Mutations of a minibinder against Plasmodiidae DJ-1

An arginine on a loop of the target, protein DJ-1 from Plasmodiidae, was the most distinctive residue of the binding site. In the starting model, it was met by a row of acidic side chains on the second helix of a 66-residue minibinder.

Target sequence: MSGKKTALVAVASGSEDVEYITVVDVLRRAGVHVTTASVEKSEQVCLQSKNVVLADTTISKVRNNIYDVLVIPGGMKGSNTISECSEFIDMLKEQKANNRLYAAICAAPETVLDRHSLIDDVEAVAYPSFERNFKHIGKGRVCVSKNCITSVGPGSAVEFGLKIVEHLLGRQVALSLASGFLLHPAVTF

Starting binder sequence: SRERERMLRILERLKRILQREVDYIKEIMMDSDLDDPVDMNKLQFKLRQLDRAIDEVEELMEEVRA

The predicted pose of the binder on its target:
Amino acid sequence: MSGKKTALVAVASGSEDVEYITVVDVLRRAGVHVTTASVEKSEQVCLQSKNVVLADTTISKVRNNIYDVLVIPGGMKGSNTISECSEFIDMLKEQKANNRLYAAICAAPETVLDRHSLIDDVEAVAYPSFERNFKHIGKGRVCVSKNCITSVGPGSAVEFGLKIVEHLLGRQVALSLASGFLLHPAVTF
Amino acid sequence: SRERERMLRILERLKRILQREVDYIKEIMMDSDLDDPVDMNKLQFKLRQLDRAIDEVEELMEEVRA
Repeated sequence: MSGKKTALVAVASGSEDVEYITVVDVLRRAGVHVTTASVEKSEQVCLQSKNVVLADTTISKVRNNIYDVLVIPGGMKGSNTISECSEFIDMLKEQKANNRLYAAICAAPETVLDRHSLIDDVEAVAYPSFERNFKHIGKGRVCVSKNCITSVGPGSAVEFGLKIVEHLLGRQVALSLASGFLLHPAVTF
Repeated sequence: SRERERMLRILERLKRILQREVDYIKEIMMDSDLDDPVDMNKLQFKLRQLDRAIDEVEELMEEVRA
């Protein structure tokens, strides 16, 4: 409990399967205490490719908790539902205001972060076409700017999770995890 | 030059047409009746094609400006 890093990963029906599961898996392997939270009334969600999962809790039950990182998976429908959850958006605004880490992947940098003016002062990336109206378009498959980490899509989900691990726990922890995960040697993060 | 300015206006119009198609595909992706992963993948592929086309138009605009 004390000294352990904590993460909240939001999820909704229509969230991208690879992005959601991968970030949870990578963070948990790193020793981060991960809470998965549905933004809907039910803990049960049907992901974009029809995998039915149970989140640990709902946002309404954890809205007053503080986490070292808030993480938002993509999926067009899922990320839009997350964007409409005012309780979670308030948590994101507090996260940014207190210089704590927040992270989004695929469509979510646009549908959640940009839509709520959370990246006006940082560089960010997104799934192709979603980044075109960002005030500061970042580069690469994963972009770190101040306390914001963004990534491009399901093919970069492992890199995304590893970069979050690096930010929370350091480069050596992330490299050790990548080695044990058998990250393809051509992939760099 | 007047010719350069005319070419840029033509390219900007093409870019706007392509952008409107991108917006339309994103609206389809939000459709509550779309729940087949194969259909979603086809729409994402179309977004990639349109995004590449917009990149090409932007590159041409840069060449015209140079």

All structures and effects on binding were computed rather than measured, so they may be mistaken. Each design carried one mutation and was compared with the reference, meaning the best design up to that point, initially the starting binder.

1. The first design changed K to S at position 26, in binder helix 1. The lysine had rested against target M76 and F130 and hydrogen-bonded to target S129, including its backbone. Predicted affinity fell sharply, and the mutation was dropped. The binder could not be placed reliably on the target, probably because serine was too short to supply either the packing or the hydrogen bonding of lysine.

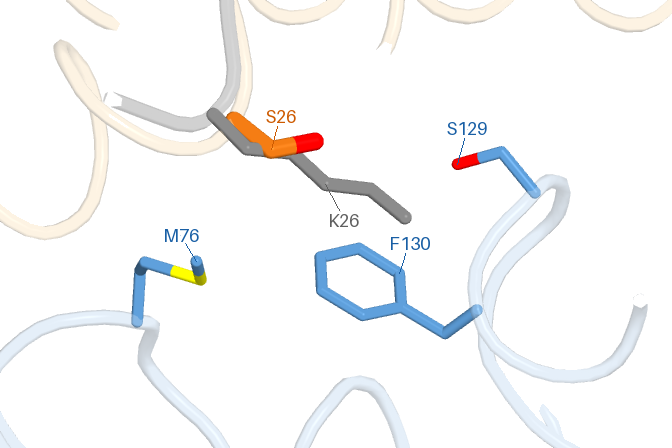
K to S at position 26, overlaid on the reference pose, with the old side chain in gray, the new one in orange and target M76, S129 and F130 in blue. Each close-up shows one of several predicted models, with close polar atoms joined by dashes; only those that persist from model to model count as bonds in the text.

2. The same lysine, lying among target M76, S129 and F130, was mutated from K to R at position 26. This design was predicted to bind far more weakly, so K26 stayed. No dependable pose emerged. Positive charge alone was apparently insufficient, and the broad guanidinium group may not have fitted where the compact amine did.

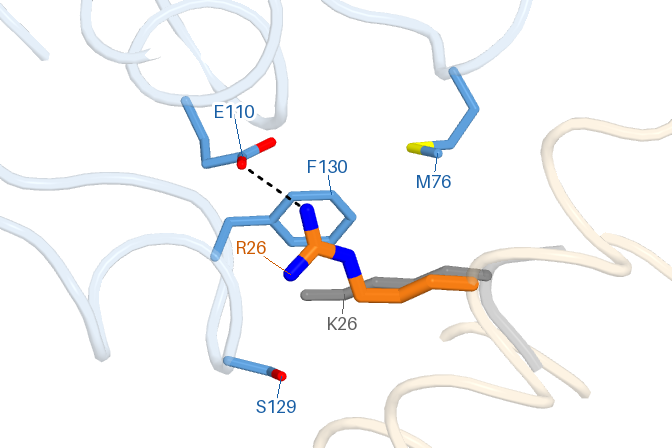
K to R at position 26, with target M76, E110, S129 and F130.

3. In binder helix 2, Q to R at position 44 replaced a glutamine that only grazed target Q48 and Y127. The mutation was predicted to destabilize the complex greatly and was discarded. The binding geometry became uncertain. The light original contacts did not explain so large a loss, although added length or positive charge may have been hard to accommodate.

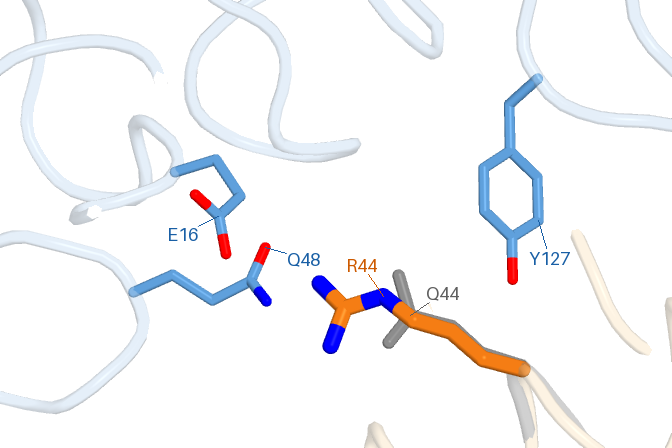
Q to R at position 44, overlaid on the reference pose, with target E16, Q48 and Y127.

4. M to Q at position 30 altered a helix 1 residue that lay against target M76 and N80. Predicted affinity was essentially unchanged, and the reference was retained. Glutamine kept the M76 contact and hydrogen-bonded to N80, while binder Q44 and L47 gained packing against target Y127. A flexible polar side chain of similar length seemed to be an even trade for methionine.

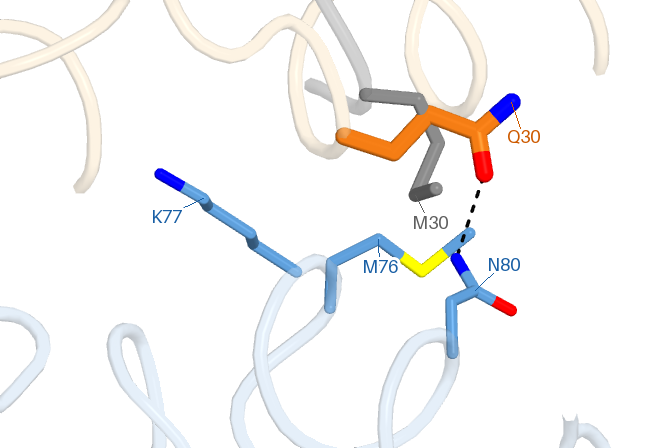
M to Q at position 30, with target M76, K77 and N80.

5. M to F at position 30 put an aromatic ring in place of the methionine that touched target M76 and N80. Predicted affinity decreased, and M30 was kept. Phenylalanine still met N80 but lost M76. Since methionine and glutamine both reached M76, the position probably favored a flexible, unbranched chain over a rigid ring.

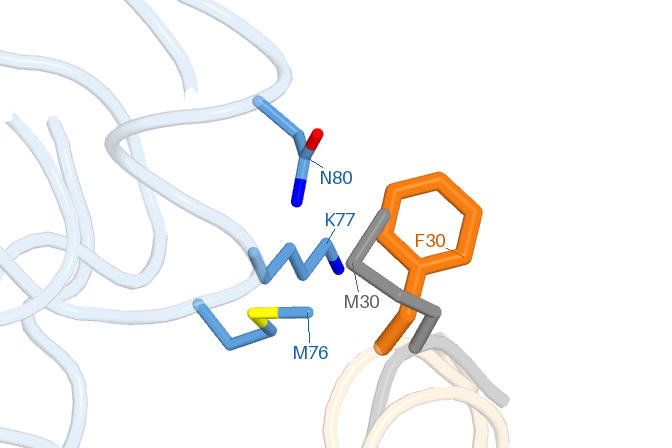
M to F at position 30, with target M76, K77 and N80.

6. In helix 2, the next mutation was D to L at position 51. The aspartate had contacted target P128 and S129, hydrogen-bonded to the S129 backbone, and held target R132 through a salt bridge and a backbone hydrogen bond. It also sat near the like charge of target E131. The mutation was expected to hurt binding and was not adopted. With leucine, the pose was uncertain. The lost polar interactions probably outweighed any relief from repulsion by E131.

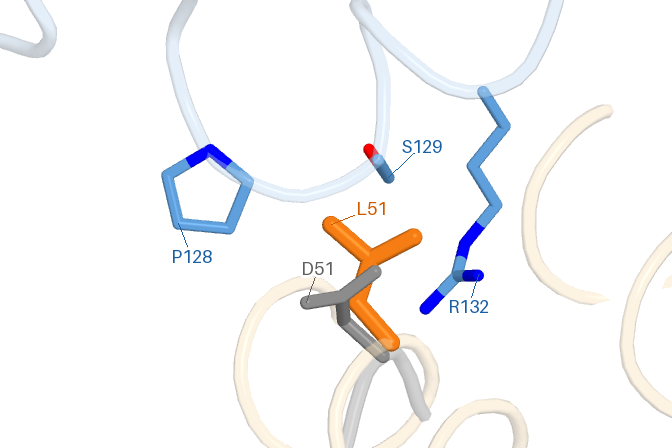
D to L at position 51, overlaid on the reference pose, with target P128, S129 and R132.

7. In the loop between the binder helices, L to V at position 34 changed a residue that made a backbone hydrogen bond to target K77. Predicted affinity rose, and this design became the reference. Valine made the same hydrogen bond, so the contacts did not account for the gain. Its smaller, beta-branched side chain may have suited the bound shape of the loop.

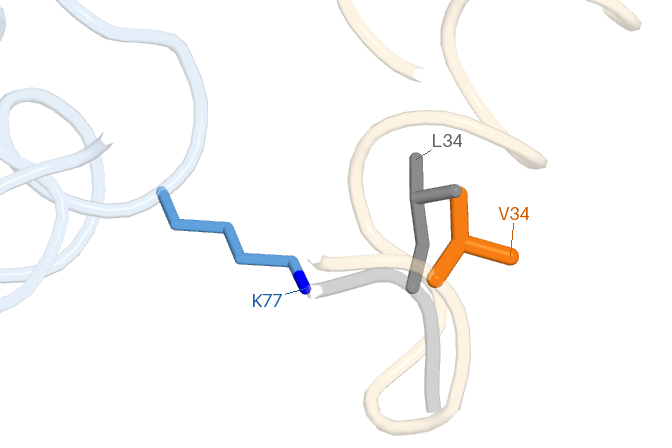
L to V at position 34, with target K77.

8. With V34 in place, P to I at position 37 replaced a proline early in helix 2 that nestled against target S49 and K50. A large decrease in predicted affinity followed, and the proline was retained. Isoleucine touched target Q48 instead of those residues. The compact proline ring probably fitted this surface better, and its constrained backbone may have helped orient the helix.

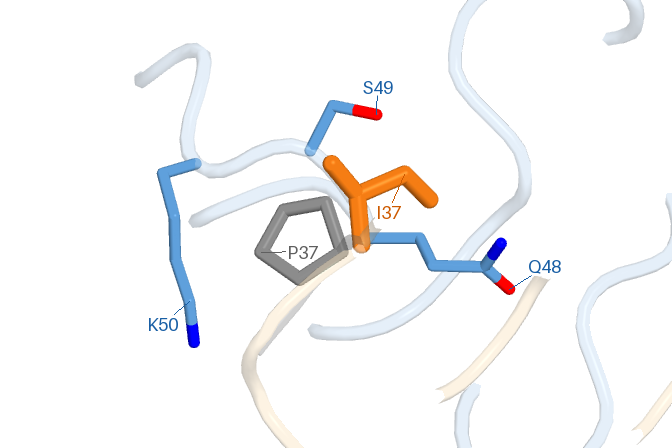
P to I at position 37, with target Q48, S49 and K50.

9. Q to T at position 44 shortened the side chain that brushed target Q48 and Y127. The design was predicted to bind about as tightly as the reference and was not carried forward. Threonine settled against Y127. Taken with the arginine result, this suggested that the position tolerated neutral polar residues of modest size.

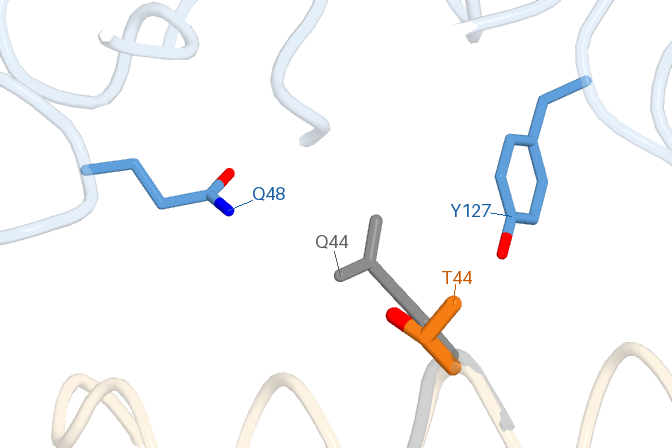
Q to T at position 44, with target Q48 and Y127.

10. R to K at position 48 exchanged one basic residue for another in helix 2, where arginine lay against target Y127 and P128. The mutation was predicted to destabilize the complex severely and was set aside. Lysine touched the same residues, leaving the loss unexplained by contacts alone. One possibility was that the flat guanidinium group matched these ring-bearing residues better than a slender lysine did.

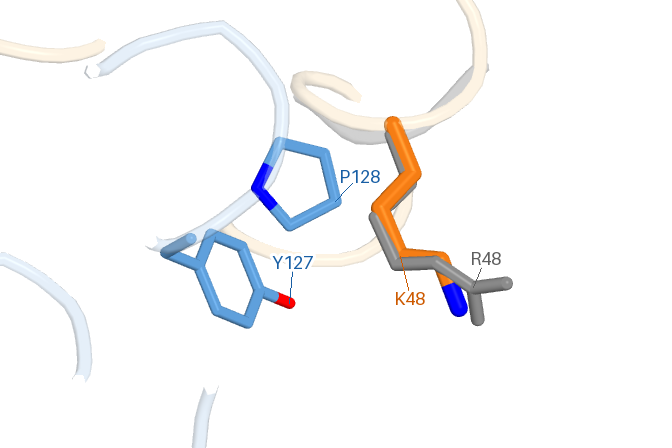
R to K at position 48, with target Y127 and P128.

11. P to L at position 37 again replaced the proline beside target S49 and K50. Predicted affinity fell steeply, and the reference stood. Leucine contacted target Q48 and S49. Elsewhere, binder D35 lost its backbone hydrogen bond to target K50, binder R48 lost its packing against target Y127, and binder D51 lost its packing against target P128. As with isoleucine, a larger side chain reached toward Q48, and here it appeared to shift the wider interface.

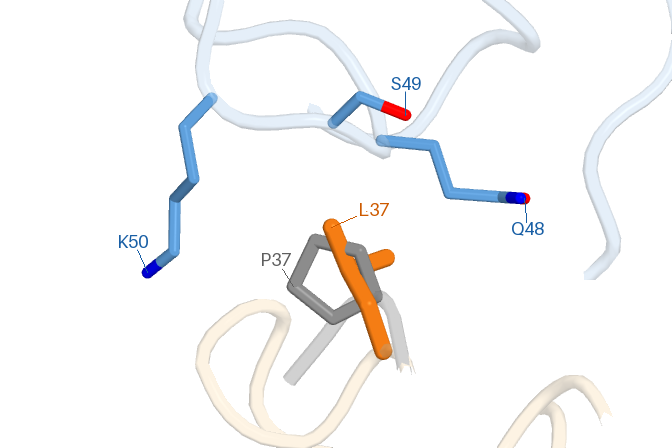
P to L at position 37, with target Q48, S49 and K50.

12. L to E at position 47 introduced an acid into helix 2, where leucine had leaned against target S129 and F130. This was expected to hurt binding substantially, so L47 remained. The model gave no trustworthy arrangement of the complex. A carboxylate beside F130 would probably sacrifice hydrophobic contact and be costly to remove from water.

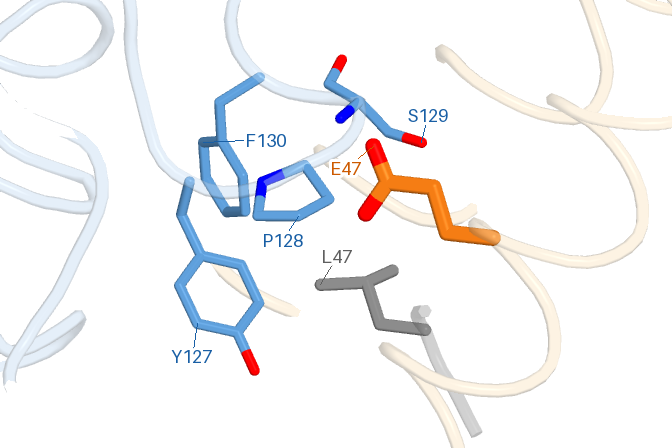
L to E at position 47, with target Y127, P128, S129 and F130.

13. R to Y at position 48 substituted an aromatic residue for the arginine that touched target Y127 and P128. The design was predicted to bind more tightly and became the reference, now carrying V34 and Y48. Tyrosine packed against P128 alone. Aromatic rings often stack favorably on proline, and the order of tyrosine, then arginine, then lysine suggested that a flat face mattered more here than positive charge.

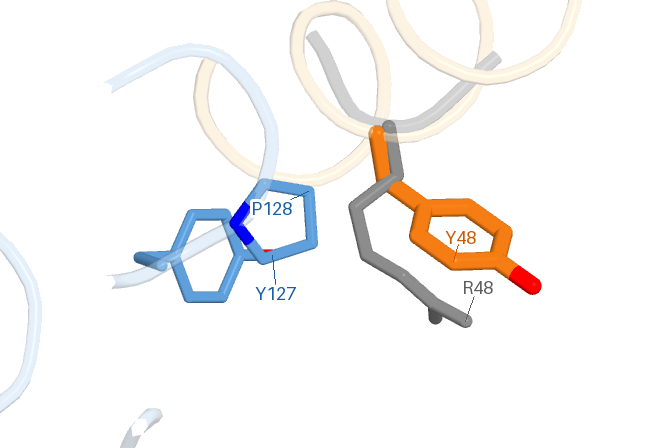
R to Y at position 48, with target Y127 and P128.

14. K to N at position 26 was made in the updated reference, where the lysine contacted target M76 and F130 and hydrogen-bonded to the backbone of target S129. Predicted affinity decreased, and the mutation was rejected. Asparagine retained only the M76 contact. Together with serine and arginine, it suggested that the site needed both the reach of lysine and its small charged tip.

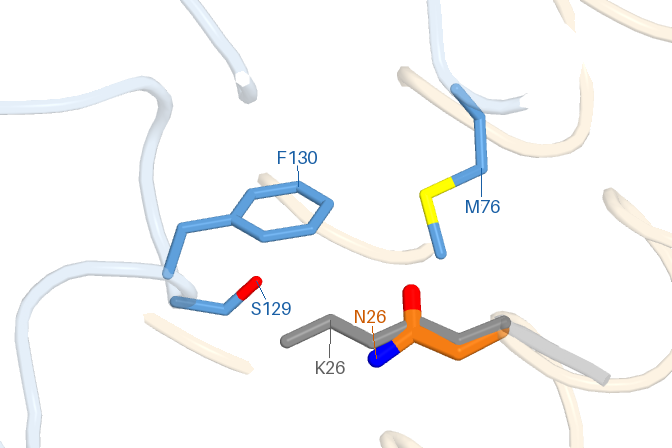
K to N at position 26, with target M76, S129 and F130.

15. S to E at position 32 placed an acid in the binder loop, where serine had made only glancing contact with target K77. Predicted affinity stayed about level, and the reference was unchanged. Glutamate also scarcely reached K77. The opposite charges formed no salt bridge in the model, perhaps because the new side chain remained mostly in solvent.

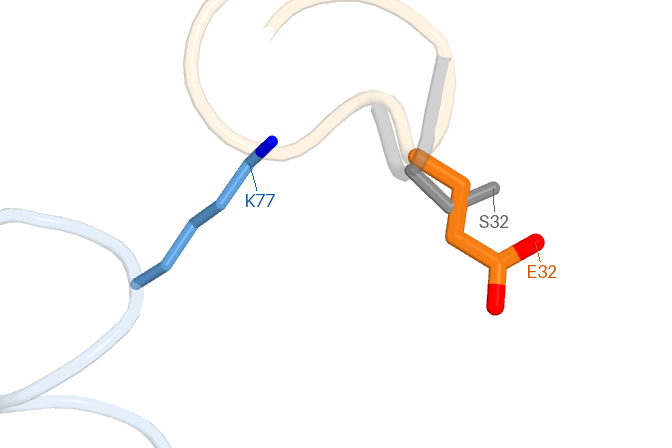
S to E at position 32, with target K77.

The best design overall was design 13, which combined L to V at position 34 with R to Y at position 48. It was predicted to bind far more tightly than the starting binder, and its interface was modelled with confidence.

Final binder sequence: SRERERMLRILERLKRILQREVDYIKEIMMDSDVDDPVDMNKLQFKLYQLDRAIDEVEELMEEVRA

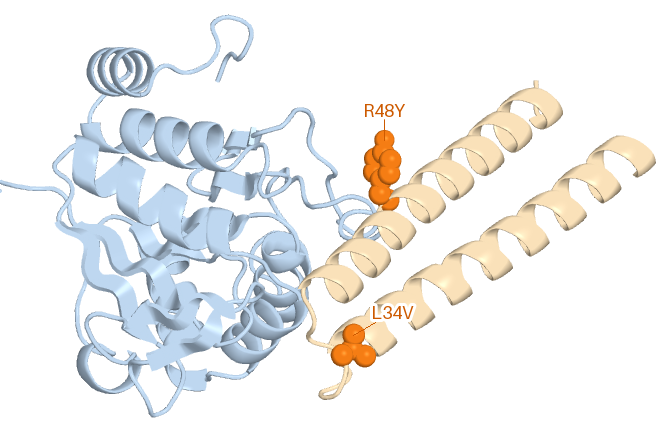
The final complex, with the target in pale blue, the binder in pale orange and the mutated side chains V34 and Y48 as orange spheres.

Overall, the predictions favored a binder that covered the target loop from Y127 to R132 with both nonpolar and charged groups. This meant an aromatic face at position 48 against target P128, a hydrophobic leucine at 47 against target F130, and a neutral glutamine or threonine at 44 beside target Y127. Aspartate at 51 engaged target S129 and R132. Binder I54, D55 and E58 also met R132, although they were never varied.

On helix 1, the predictions favored lysine at 26, spanning target M76, S129 and F130, and a flexible methionine or glutamine at 30, reaching target M76 and N80. Valine was preferred to leucine at 34, in the loop that held target K77 through backbone hydrogen bonds. Proline was preferred at 37, near the salt bridge from binder D35 to target K50. The changes to avoid were shorter or bulkier residues at 26, a rigid ring at 30, larger aliphatic residues at 37, arginine at 44, an acid at 47, lysine at 48 and a nonpolar replacement for the acid at 51. Conserving charge was no safeguard, since both exchanges between lysine and arginine greatly lowered predicted affinity.